The target is a DUF3135 domain-containing protein from Acinetobacter, possibly just one domain of it.

Target sequence: MSFELKTTNQTQLEPATPDKKLNRLIDEIEQQKLDLAKWQQAQEQIQQQVRLKLLPIYSELHQTLFQQLEQLWDNVQNPEFSKAEQLQLDDKTAQLAKLLRHSKSLNKQQIESVQKIDEFYRQLNRQKTPPKTQ

The site is a long, mostly helical surface, where a 94-residue minibinder lays two helices and the loop between them.

Starting binder: SPKSLFELNKKDQKRIERLFENFLDIYKEAAKAPRGMGPVKPLTPSTRKLRKKFIKELIDEVEEVMEIVSVLFNDEKVREFRKVIKELQALANR

Predicted structure:
Amino acid sequence: MSFELKTTNQTQLEPATPDKKLNRLIDEIEQQKLDLAKWQQAQEQIQQQVRLKLLPIYSELHQTLFQQLEQLWDNVQNPEFSKAEQLQLDDKTAQLAKLLRHSKSLNKQQIESVQKIDEFYRQLNRQKTPPKTQ
Amino acid sequence: SPKSLFELNKKDQKRIERLFENFLDIYKEAAKAPRGMGPVKPLTPSTRKLRKKFIKELIDEVEEVMEIVSVLFNDEKVREFRKVIKELQALANR
């Protein structure tokens, strides 16, 4: 974009002539644009760094939770547990499966196991809970 | 016993707590970073809006992580981790 400013007569100086005010506003707008671009670039760089630092954390977390999910799943039918304990086990197992079902850190076999467990509890809840509203 | 199944062992629990502390520190530093890159002066309205949007996106990411925290820890620990969300909200308004 280009535009030209019409200057006033320069034979008399005042603290704020119209041309000087306009030039100052243009300079301020350009500085604000530069500041905004700097902030946008900084935010993009920070997001990239955050992503790189978080990836190993998510991977370690999801692997640990998957190991716990496997232990819970192996025990969901253990007859040594009381009915109250079996309900807590089911609740925790369902929560972990729901948490992990879309993990990008787990391999294909792990995801298939998680989704099978998640689907098992989704089917179970549909039998317990009557349909609500559409 | 079922108690050992419901909770992570102490070694894994401590490791996971440290991971979450590191996770939250990354977001707190990320929320501060654009402000620390230049001279201290009032932000323009456009830059303030951009910074507020950025911090809100960070808060949304922390809220997703809080789903994991809610599964793993008791209510007291969950409240401790949620203090970081309040700190991020305060930064967004400055």

All structures and binding outcomes here are computed predictions, not measurements. Swaps are made in the binder, each set on the running best, which begins as the starting design.

## Candidate 1

F6M/Y27R/M37F/R51S changes Phe6, which touches the target's Gln68, Gln88 and Leu89, Tyr27 on its Val50 and Leu54, Met37 on Ala42, and Arg51 on Trp39. This binder is predicted to bind far more loosely than the running best. No reliable pose emerges. A charge beside Val50 and Leu54 may be costly, but four contacts change at once.

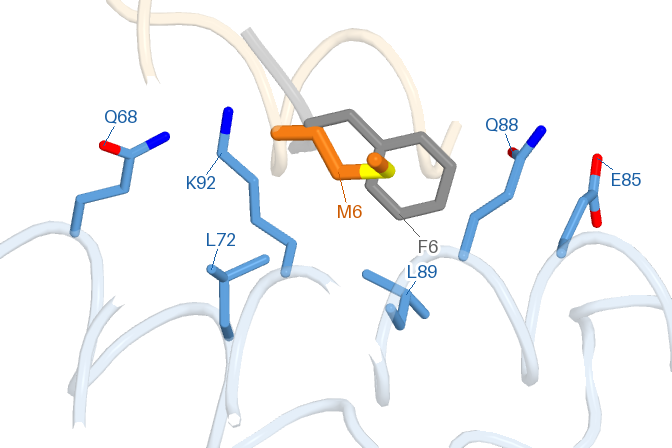
F6M near the target's Gln68, Gln88 and Leu89, with the old side chain gray, the new one orange and target residues blue. Throughout, dashed lines are the polar contacts of just the one model drawn; the description keeps to bonds found in a majority of the models.

## Candidate 2

In F23L/V40A, Phe23 rests on the target's Leu54 and Tyr58, while Val40 has no lasting contact. Relative to the running best, predicted binding deteriorates. Leu23 keeps Leu54 but misses Tyr58, and Phe6 loses its backbone hydrogen bond to target Gln68. Shorter reach may matter in this setting.

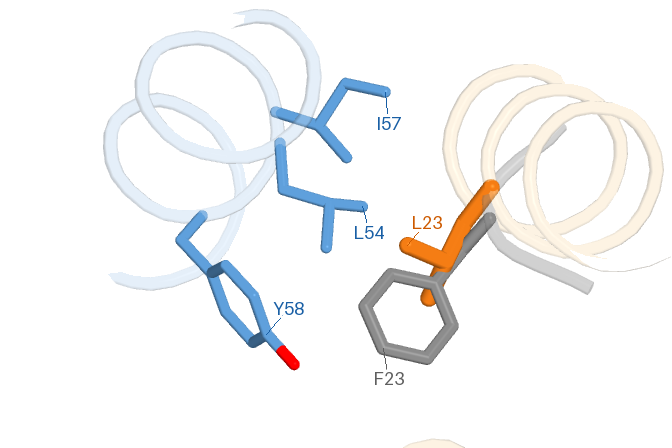
F23L beside the target's Leu54, Ile57 and Tyr58.

## Candidate 3

F20L/F54M replaces Phe20, on target Leu61, and Phe54, which spans the target's Gln43, Ile46 and Gln47. The binder bearing them is expected to stick less well than the running best. Leu20 still meets Leu61, but Met54 keeps only Gln43, suggesting that a broad ring covers this patch better than a flexible chain.

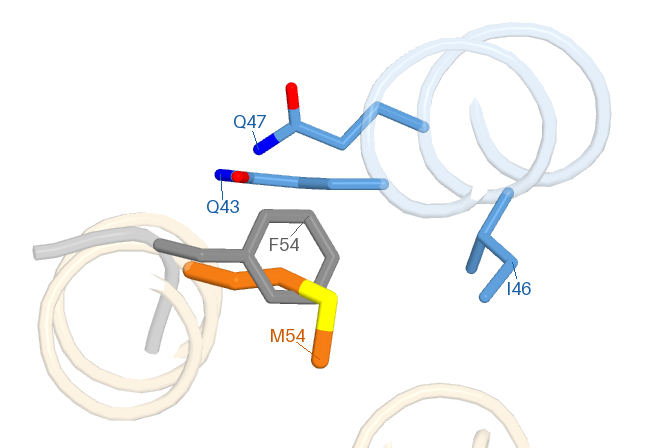
F54M with the target's Gln43, Ile46 and Gln47.

## Candidate 4

E7A/L50R alters Glu7, which grazes target Gln68, and Leu50, nestled among the target's Leu36, Trp39, Gln40 and Gln43. Modelled target engagement is greatly reduced, and the binder cannot be placed with confidence. A long, charged arginine probably fits poorly against Leu36 and Trp39.

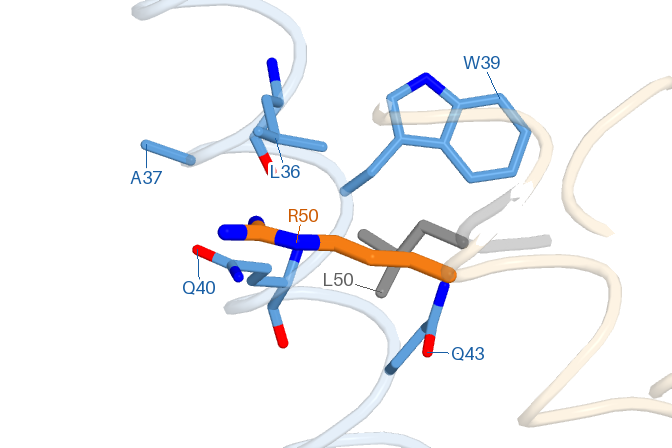
L50R near the target's Leu36, Trp39, Gln40 and Gln43.

## Candidate 5

R15W/I26L/Y27L/E61D involves Arg15, which forms a salt bridge with target Glu60 and a hydrogen bond with Thr64. Ile26 touches the target's Val50 and Lys53, Tyr27 its Val50 and Leu54, and Glu61 skims its Gln47. The computed result is much looser binding, with no dependable pose. Tryptophan cannot keep the salt bridge, one plausible cause among several.

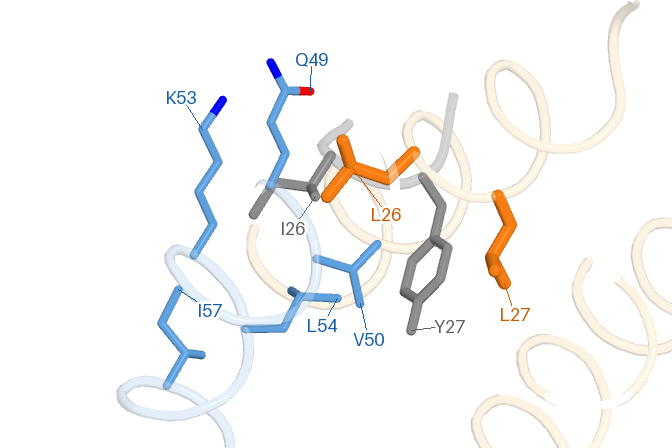
I26L and Y27L beside the target's Val50, Lys53 and Leu54.

## Candidate 6

F54E/E61A takes Phe54 off the target's Gln43, Ile46 and Gln47, and shortens Glu61, at the edge of Gln47. Predicted binding deteriorates sharply, and the pose is uncertain. Trading a ring for a carboxylate next to nonpolar Ile46 is the likelier cause.

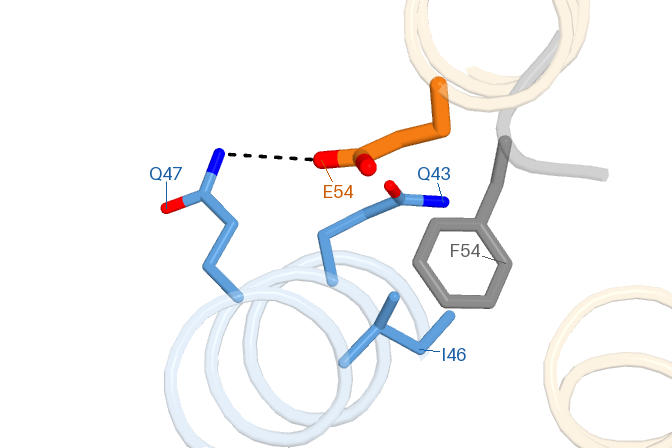
F54E facing the target's Gln43, Ile46 and Gln47.

## Candidate 7

L50H/R51A changes two neighbours that lean on target Trp39, with Leu50 also touching Leu36, Gln40 and Gln43. This binder is modelled to stick worse than the running best. Ala51 still meets Trp39, whereas His50 keeps only Leu36. The rigid, polar ring may sit awkwardly here.

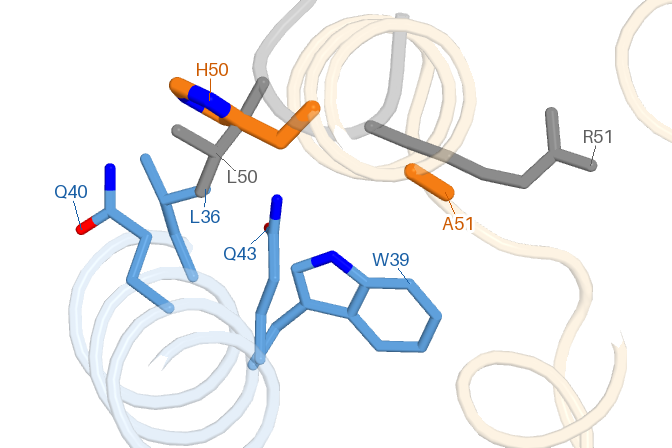
L50H and R51A around the target's Leu36, Trp39, Gln40 and Gln43.

## Candidate 8

In I26L/A33P/L43K/L50V, Ile26 starts on the target's Val50 and Lys53, Ala33 on its Ile46, and Leu43 and Leu50 around its Trp39. Predicted engagement is reduced. Pro33 shifts to Trp39, but Lys43 makes no stable contact, Val50 of the binder keeps only target Gln40, and Leu26 only Lys53. Thinner nonpolar packing may be responsible.

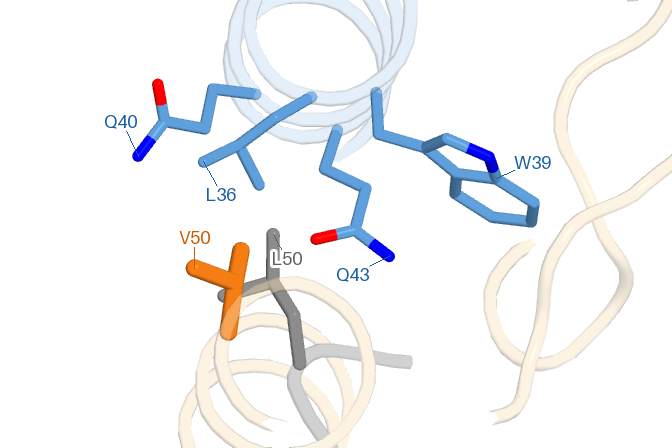
L50V with the target's Leu36, Trp39, Gln40 and Gln43.

## Candidate 9

Y27M/L72F replaces Tyr27, on the target's Val50 and Leu54, and Leu72, on its Leu65. The binder is predicted to bind far more tightly and becomes the running best, so both swaps carry forward.

The pose shifts. Phe72 covers target Leu65 and Gln68, while Met27 only brushes its old partners. Binder Ile26 gains target Leu54, and binder Glu61 hydrogen bonds to Tyr58. The larger ring may fill space by Leu65, or removing tyrosine may let the helices settle; neither swap is tested alone.

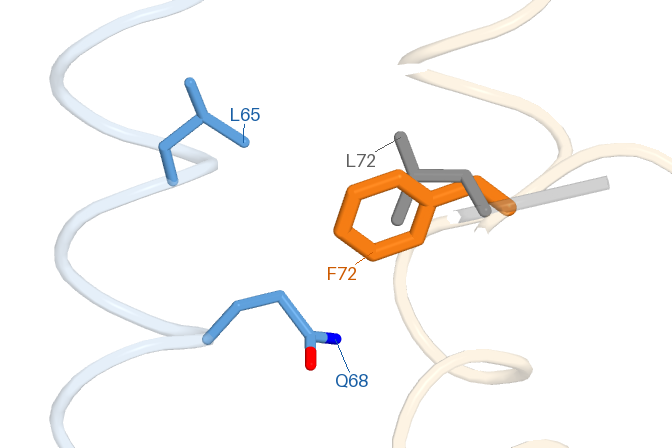
L72F beside the target's Leu65 and Gln68.

## Candidate 10

M37D/V71Q changes Met37, on target Ala42, and Val71, on target Lys92. Computed binding stays about level with the running best, which is retained. Asp37 loses the contact, while Gln71 still lies against Lys92. Both positions seem to tolerate polar side chains.

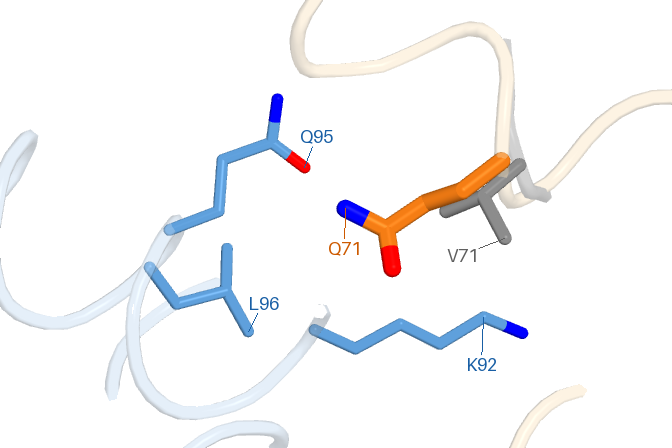
V71Q near the target's Lys92, Gln95 and Leu96.

## Candidate 11

S4P/E29Q alters Ser4, which grazes the target's Phe81 and Glu85, and Glu29, which has no regular partner. This binder is expected to stick less well than the running best. Pro4 makes no lasting contact, and Gln29 just brushes target Lys53. These contacts explain little, though proline may disturb the start of the helix.

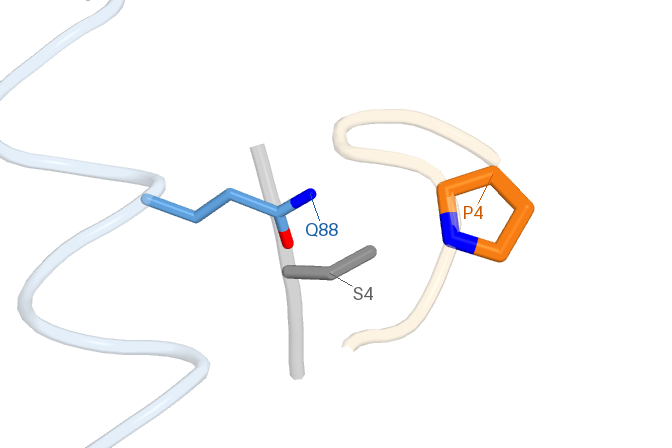
S4P with the target's Gln88.

## Candidate 12

In S1T/N22M/I26M/P34S, Ser1 is free, Asn22 skims target Ile57, Ile26 touches Lys53 and Leu54, and Pro34 sits on Trp39 and Ile46. Modelled engagement falls steeply. Met22 packs against Ile57 and Met26 keeps both partners, but Ser34 hardly reaches its two. Losing proline's rigid, nonpolar ring may outweigh the added packing.

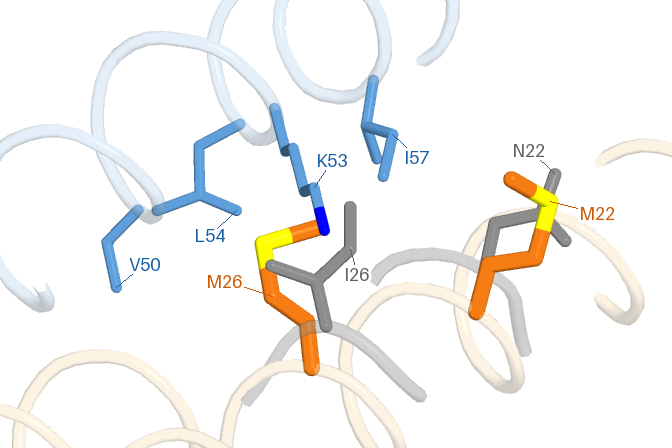
I26M and N22M along the target's Val50, Lys53, Leu54 and Ile57.

## Candidate 13

S1N/I26Q/A33M/F54N changes the free Ser1, Ile26 on the target's Lys53 and Leu54, and Ala33 and Phe54, which share its Ile46. Binding is predicted to be far looser, with no trustworthy pose. Two hydrophobic contacts turn polar, probably leaving Leu54 and Ile46 poorly covered.

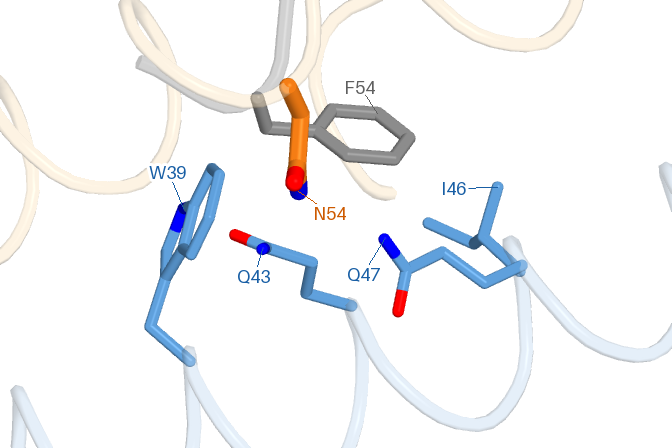
F54N near the target's Trp39, Gln43, Ile46 and Gln47.

## Candidate 14

N9M/M37L/E67L/F73D replaces Asn9, which grazes target Gln68, Met37, on target Ala42, and Glu67 and Phe73, neither steadily in contact. Predicted binding improves, and all four swaps pass into the new running best.

Met9 packs against target Leu72, Leu37 reaches Trp39 as well as Ala42, and Asp73 forms a salt bridge with Lys92. Leu67 stays out of contact. Extra nonpolar packing and a complementary charge plausibly share the credit.

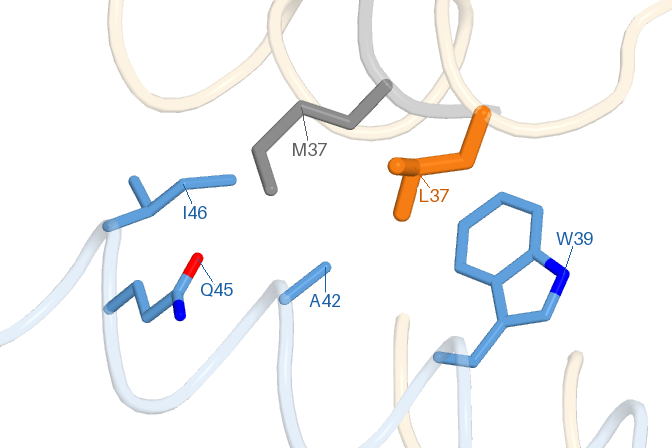
M37L beside the target's Trp39, Ala42 and Ile46.

## Candidate 15

F23L/I26V/L50S/E61A shrinks four residues. Phe23 touches the target's Leu54 and Tyr58, Ile26 its Lys53 and Leu54, and Leu50 its Trp39, Gln40 and Gln43, while Glu61 hydrogen bonds to Tyr58. This binder is modelled to stick about as well as the running best, which stays.

Leu23 moves to target Ile57 and Val26 keeps its partners, but Ser50 and Ala61 hardly touch the target. New packing, including binder Ala30 on target Val50 and Lys41 on Trp39, may compensate. Neither Phe23 nor Leu50 appears essential in this background.

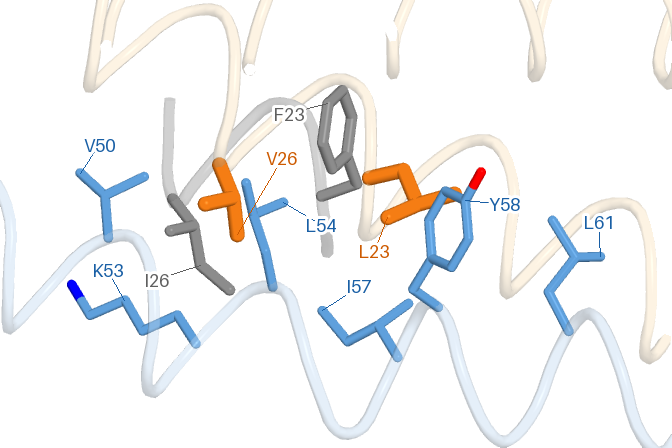
I26V and F23L among the target's Lys53, Leu54, Ile57 and Tyr58.

## Candidate 16

M9H/F23L/L43Q/I68L changes Met9 on target Leu72, Phe23 on Leu54 and Tyr58, Leu43 on Trp39, and Ile68 on Leu65 and Leu99. Predicted engagement is greatly reduced.

His9 moves to target Gln68, Leu23 to Ile57, and Leu68 to Tyr58 and Leu61 while keeping Leu99. Gln43 of the binder still meets Trp39, but its Pro34 contacts and Asp73 salt bridge disappear. Since F23L is tolerated in candidate 15, the other swaps or the combination are the likelier cause.

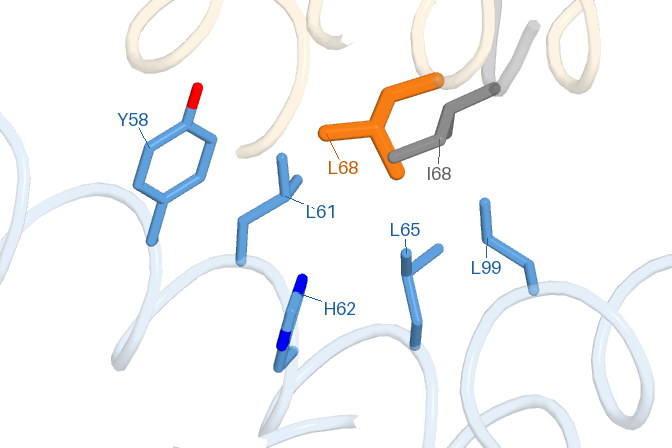
I68L with the target's Tyr58, Leu61, Leu65 and Leu99.

## What the predictions favor

The overall best is candidate 14, carrying N9M/Y27M/M37L/E67L/L72F/F73D. It has a confidently modelled interface and is predicted to bind far better than the start.

Final binder: SPKSLFELMKKDQKRIERLFENFLDIMKEAAKAPRGLGPVKPLTPSTRKLRKKFIKELIDEVEEVMLIVSVFDNDEKVREFRKVIKELQALANR

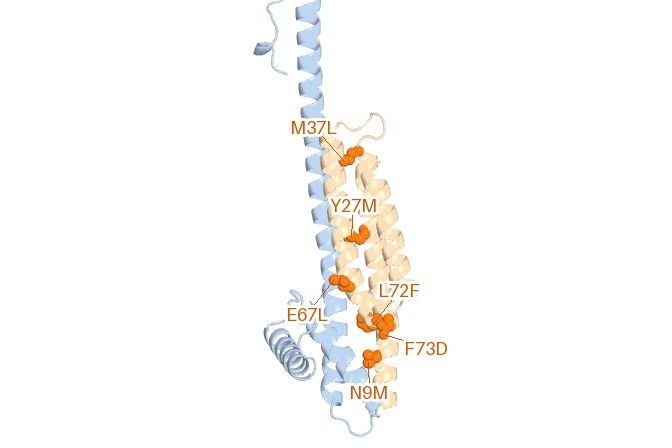
The final complex, with the target pale blue, the binder pale orange and side chains that differ from the start as orange spheres.

The predictions favor nonpolar cover along the site, although every swap is tested alongside others. Around the target's Trp39 and Ile46, that means Pro34, Leu37, Leu43 and especially an aromatic ring at binder position 54. In the middle, Phe20, Phe23, Ile26 and Met27 cover the target's Leu54, Tyr58 and Leu61. Further along, Ile68 and Phe72 meet target Leu65, and Met9 meets target Leu72. The favored design also pairs charges, with binder Arg15 on target Glu60, Lys41 on Asp35 and Asp73 on Lys92.

The models argue against replacing Phe54, placing arginine at 27 or 50, or giving up Pro34 or Arg15. Positions 37 and 71 tolerate polar residues, and smaller side chains at 23 and 50 pass in only one combination, so they remain a risk.